# Fitting a nanobody to a LigA subunit domain

The nanobody covers a mostly helical face of an extradiol ring-cleavage dioxygenase LigAB LigA subunit domain-containing protein from a Chloroflexota bacterium. Two tryptophans, a methionine and aliphatic side chains lie there among polar and charged residues. Every structure and binding effect described here is computed, not measured.

Target: MSLRALIDVTTKLMTDGEYRNLLVNDPEAALGQFNLSPGEREAVRSRDQWLLEECGLEEWTARWMTSLR

Starting nanobody: EVQLVESGGGLVQAGGSLGLSCSASGLIFSLQLMGWYRQAPGKQREFVARIYGDGSADYADTVKGRFTISRDNAKNTVYLQMNSLKPEDTAVYYCSSLDLIGGPYWGQGTLVTVSS

A model of the two together, with the target as the first chain:
Amino acid sequence: MSLRALIDVTTKLMTDGEYRNLLVNDPEAALGQFNLSPGEREAVRSRDQWLLEECGLEEWTARWMTSLR
Amino acid sequence: EVQLVESGGGLVQAGGSLGLSCSASGLIFSLQLMGWYRQAPGKQREFVARIYGDGSADYADTVKGRFTISRDNAKNTVYLQMNSLKPEDTAVYYCSSLDLIGGPYWGQGTLVTVSS
């Protein structure tokens, strides 16, 4: 179940620049509509590479997510 | 079944220009975060440029103003235009598609050699 939500968030980040800005500026608003587990939510909110990889993201995808500002 | 095939590498003198292409198949191209990475001998693979599904792009600081990434969704192709080339740009350049599931995907690489 949470794997689907993480995929949806990642896909939206890859295709929607306004959503990328929202995640950076107001992560609660960006993530609140997705059924993420607490660990997935913290990983994406913090954009911490180790936490993202623990959620199943591949190293280079996680590195990309850490670069979002 | 995803395939990324780079082309356009070669030998070029410093100050010159070179255009790279990457043809993609087996994925929904318009949704993909496409990019270019490079690896010089004895070094780790490093980020060069990426282009989002919405057409926006990011660049490594070392290539900003010299390199331009673009995409043609009708041809499932991503491009890297490299201008003002320096010997330190010498590397094998890899096309990439980042993905949570099944990826990342990498091409076989195309060699760019910049002579001084």

Numbering is sequential along each chain, with no antibody scheme. Each variant mutates the parent sequence, the best nanobody so far.

## 1. What does G53A + D99N + L100F do?

In CDR2, G53 shares a backbone hydrogen bond with target M14. In CDR3, the D99 backbone bonds to target T61, and L100 touches target L6, I7 and L57. The variant scores far below the parent, with no reliable pose. Added bulk may crowd the interface, but no single mutation can be blamed.

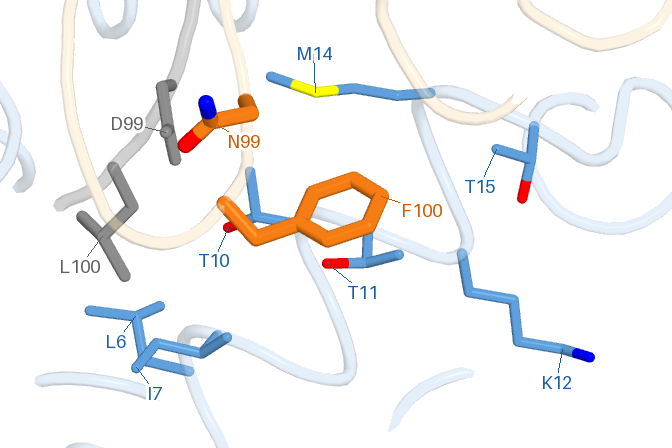
L100F and D99N overlaid on the parent pose near target I7, T10 and M14, with old side chains gray, new ones orange and target residues blue. The close-ups each come from a single predicted structure, whose polar contacts are dashed; the text goes by what most predictions agree on, which may be fewer bonds.

## 2. How does Y52F fare?

Y52, in CDR2, lies against target M14, R20 and W64 and hydrogen-bonds to W64. The calculation strongly disfavors the mutation and finds no convincing pose. Only the hydroxyl is removed, suggesting that it helps seat the ring.

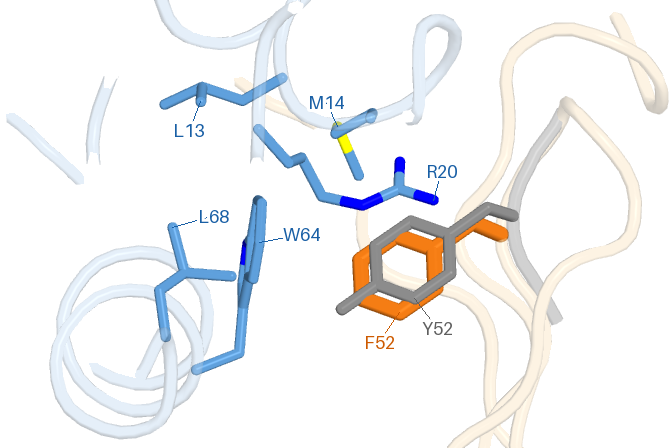
Y52F beside target M14, R20 and W64.

## 3. What comes of S56W?

S56, also in CDR2, hydrogen-bonds to target R20. The mutation is predicted to stabilize the complex and is carried forward. Tryptophan loses the bond and only grazes R20, so the contacts do not explain the gain.

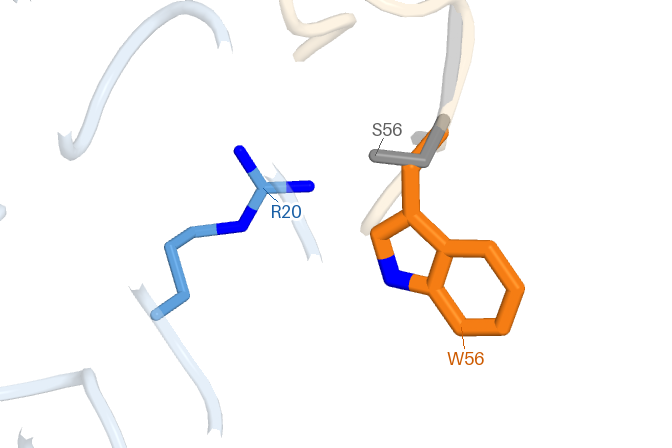
S56W beside target R20.

## 4. How does CDR3 take D99R + L100P + G102R?

In the current parent, L100 touches target I7 and T10, while D99 and G102 make no lasting contact. The variant scores above it and becomes the parent sequence.

P100 keeps both contacts and adds a backbone hydrogen bond with target E58. The R99 backbone bonds to target T61, and R102 brushes E58. A stiffer loop and positive charge near a glutamate could both help, though their contributions cannot be separated.

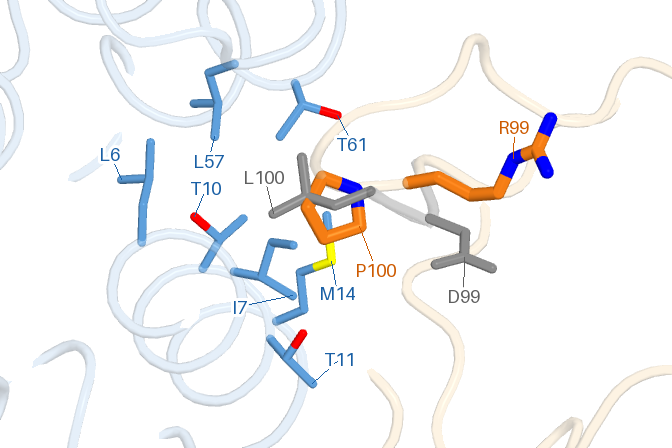
L100P and D99R near target I7, T10 and T61.

## 5. What happens with R99I?

R99 reaches target T61 through its backbone. The mutation is predicted to destabilize the complex severely. Yet that hydrogen bond survives, and binder I101 gains contact with target L3. Lost charge or branching near the backbone may be responsible.

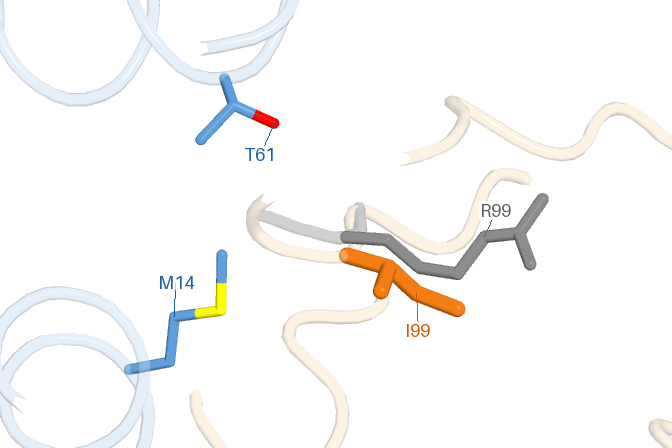
R99I near target M14 and T61.

## 6. And with R99V?

A smaller branched residue replaces the arginine whose backbone bonds to target T61. This variant scores below the parent. The bond again persists, although binder R50 loses its hydrogen bond to target S67. Both results suggest that a branched hydrophobe suits this position poorly.

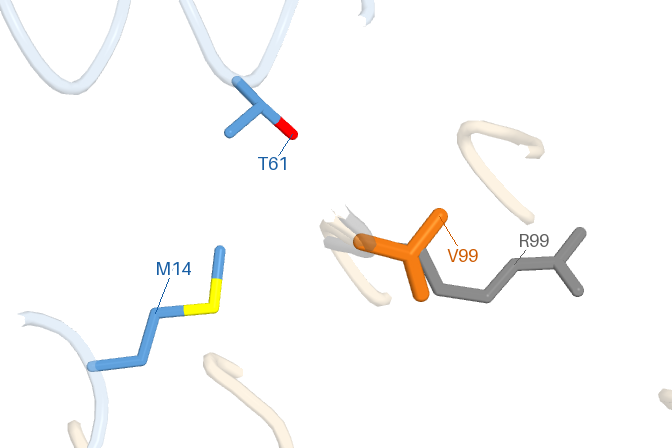
R99V near target M14 and T61.

## 7. What is the effect of Y52S + I101V?

Y52 contacts target M14, R20 and W64, while I101 in CDR3 rests on target I7. The variant scores about level with the parent, which stays.

V101 still meets I7, but S52 only skims target M14, T15 and G17. Binder L31 and D54 gain backbone hydrogen bonds with T15; D54 also loses its salt bridge to R20 and nears the like-charged target D16. This rearrangement may offset the missing ring.

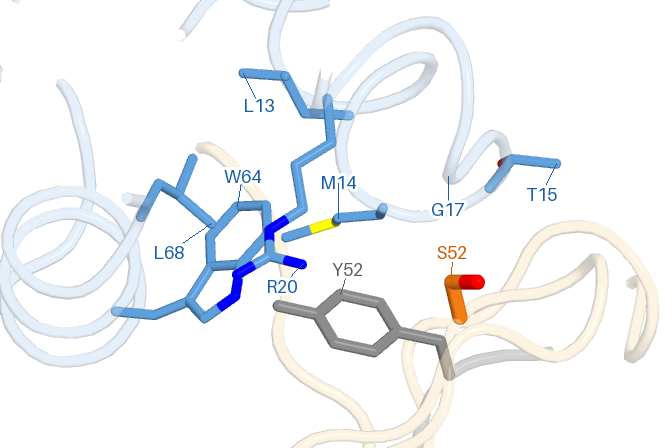
Y52S near target M14, T15, G17 and W64.

## 8. Where does D54S + P100V lead?

D54, in CDR2, forms a salt bridge with target R20 and bonds to the target G17 backbone. P100 contacts target I7, T10 and E58. The pair is heavily disfavored by the calculation, and its placement is uncertain. Losing either the charge pair or proline's rigidity could account for this.

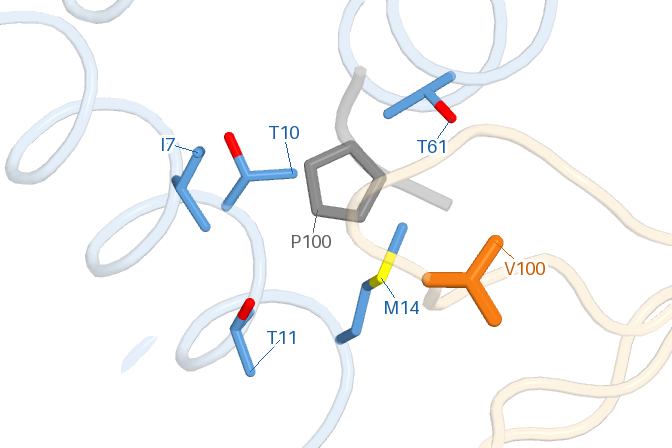
P100V overlaid on the parent pose near target I7 and T10.

## 9. How does Y52F fare in the current parent?

Y52 still touches target M14, R20 and W64, with a hydrogen bond to W64. The variant again scores far below the parent.

This time a pose emerges, with the ring contacts intact but the hydrogen bond gone. Binder L98 and P100 pick up M14, and L98 also meets target T61, while binder P100 and P104 lose their contacts with target E58. Removing the hydroxyl appears to disturb CDR3 as well.

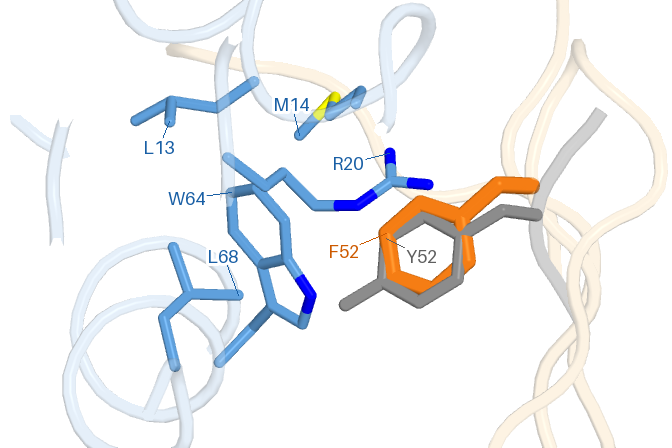
Y52F among target L13, M14, R20 and W64.

## 10. What does L33Y change?

L33, in CDR1, sits against target M14 and W64. Predicted stability is essentially unchanged, and the parent stays. Tyrosine keeps both contacts and binder Q32 gains target T15, but binder R50 loses its bond to target S67. These changes may cancel.

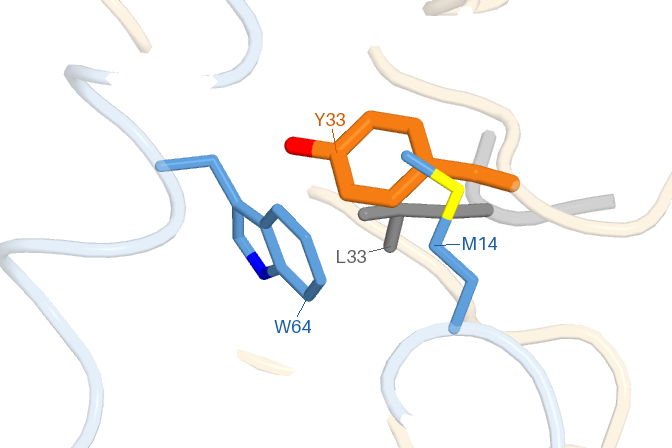
L33Y beside target M14 and W64.

## 11. Does W56Y make a difference?

W56 makes only glancing contact with target R20. The calculation shows no real preference, so tryptophan remains. Tyrosine touches R20 just as lightly, suggesting that either ring serves at this edge.

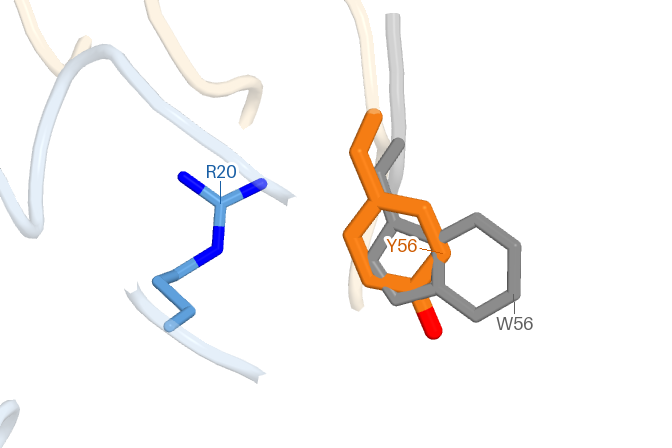
W56Y beside target R20.

## 12. What follows from Y52R?

Arginine replaces the tyrosine nestled against target M14, R20 and W64. The mutation is predicted to destabilize the complex greatly, and no dependable pose results. A positive charge probably sits badly beside R20 and these hydrophobic side chains.

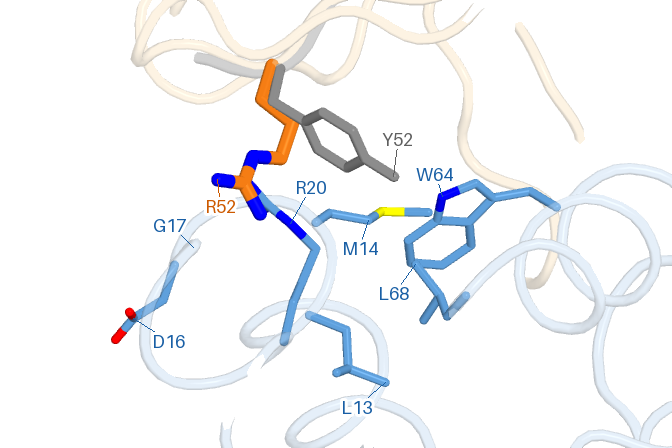
Y52R overlaid on the parent pose near target M14, R20 and W64.

## 13. What about G103R?

G103, in CDR3, has slight contact with target E58. The calculation favors the mutation, and it joins the parent sequence. Arginine also just brushes E58, with no salt bridge, so any benefit may come from longer-range attraction.

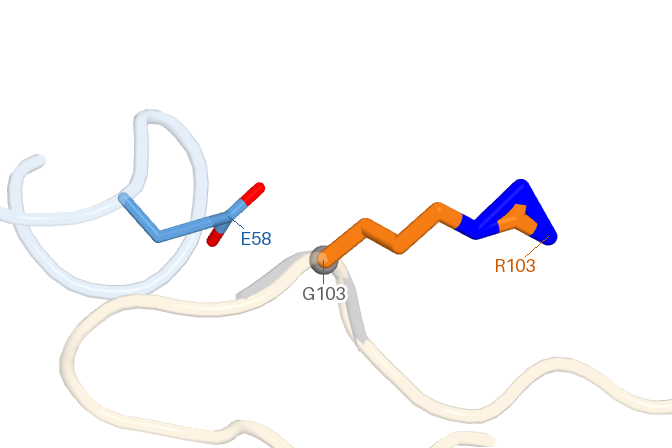
G103R beside target E58.

## 14. How does P100R compare?

P100 lies on target I7 and T10 and shares a backbone hydrogen bond with target E58. The variant scores far below the parent and cannot be placed reliably. A long, charged side chain likely fits this compact site poorly, and the loop may need proline's constraint.

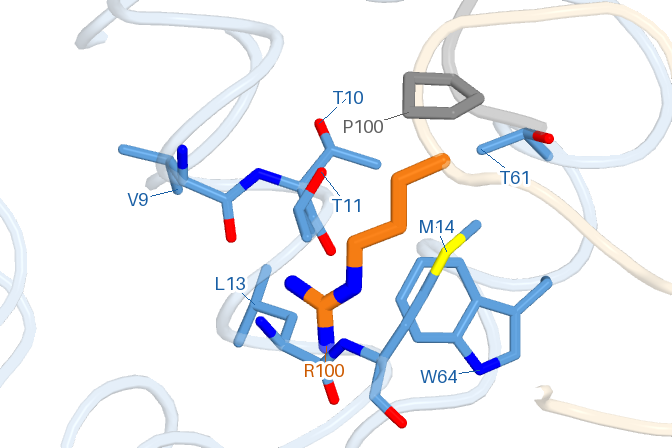
P100R overlaid on the parent pose near target T10, M14 and T61.

## 15. What does L33G + L98K + R102G produce?

L33 touches target M14 and W64, L98 in CDR3 touches target W60 and W64, and R102 grazes target E58. The calculation strongly disfavors the combination, leaving no trustworthy pose. Stripping hydrophobic cover from the tryptophans is a plausible cause, but none of these mutations is tested alone.

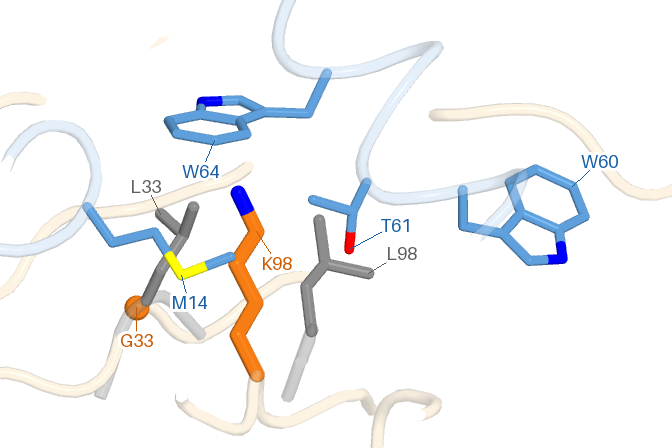
L98K and L33G overlaid on the parent pose near target M14, W60 and W64.

## 16. What is the result of Y52I + P104R?

Y52 contacts target M14, R20 and W64, and P104 in CDR3 rests against target E58 and W60. The variant scores far below the parent, with its binding mode unresolved. Both tryptophans may lose a close-fitting partner, though either mutation could dominate.

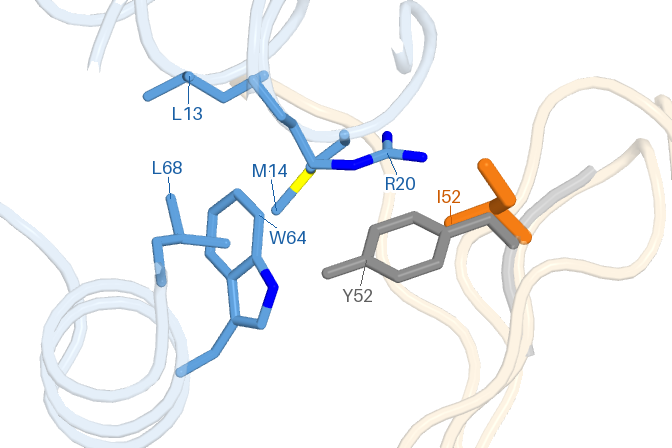
Y52I overlaid on the parent pose near target M14, R20 and W64.

## 17. How does Q32Y + I101T turn out?

Q32, in CDR1, has no persistent target contact, while I101 touches target I7. The pair is predicted to stabilize the complex and is kept. Y32 spreads over target T11, M14 and T15, and T101 retains I7. The new aromatic packing is a likely contributor, though it is not isolated.

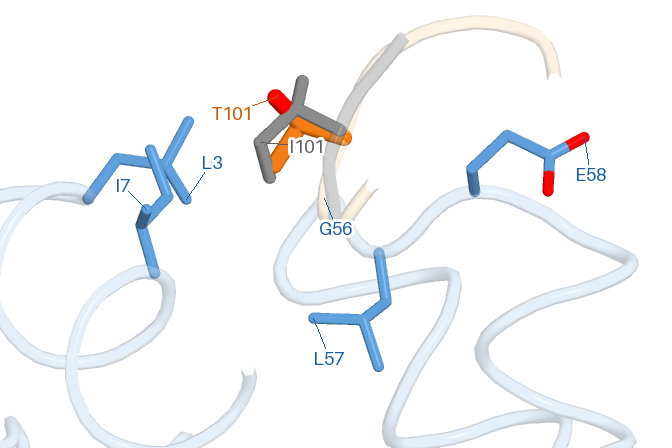
I101T near target L3, I7 and L57.

## What does this target want from a binder?

The best design carries Q32Y + S56W + D99R + L100P + I101T + G102R + G103R. It scores far above the start and has a confidently predicted interface.

Final nanobody: EVQLVESGGGLVQAGGSLGLSCSASGLIFSLYLMGWYRQAPGKQREFVARIYGDGWADYADTVKGRFTISRDNAKNTVYLQMNSLKPEDTAVYYCSSLRPTRRPYWGQGTLVTVSS

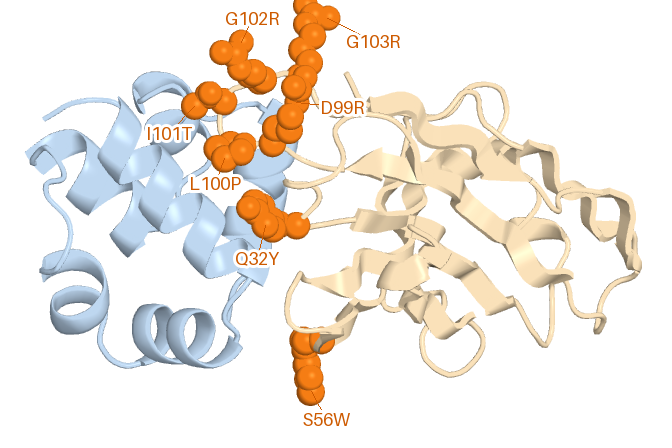
The final complex, with the target pale blue, the binder pale orange and mutated side chains as orange spheres.

The predictions favor hydrophobic cover for target M14, W60 and W64. Binder Y32, L33 and Y52 surround M14, with L33, Y52 and R50 also meeting W64. Binder L98 spans both tryptophans, while P104 and framework residues Y37, R45 and W106 enclose W60.

In CDR2, they favor tyrosine at 52 and an aromatic ring at 56, while retaining G53 against the target M14 backbone and D54 paired with target R20. In CDR3, they favor arginine at 99, proline at 100 against target I7 and T10, and positive charge near target E58. Position 101 accommodates isoleucine, valine or threonine in the combinations tried.

They argue against phenylalanine or arginine at binder position 52, branched hydrophobes at 99 and arginine at 100. Serine at 52 breaks even only in a paired variant with rearranged contacts. Replacing binder D54, L98 or P104 also looks risky, although that evidence comes entirely from combined mutations.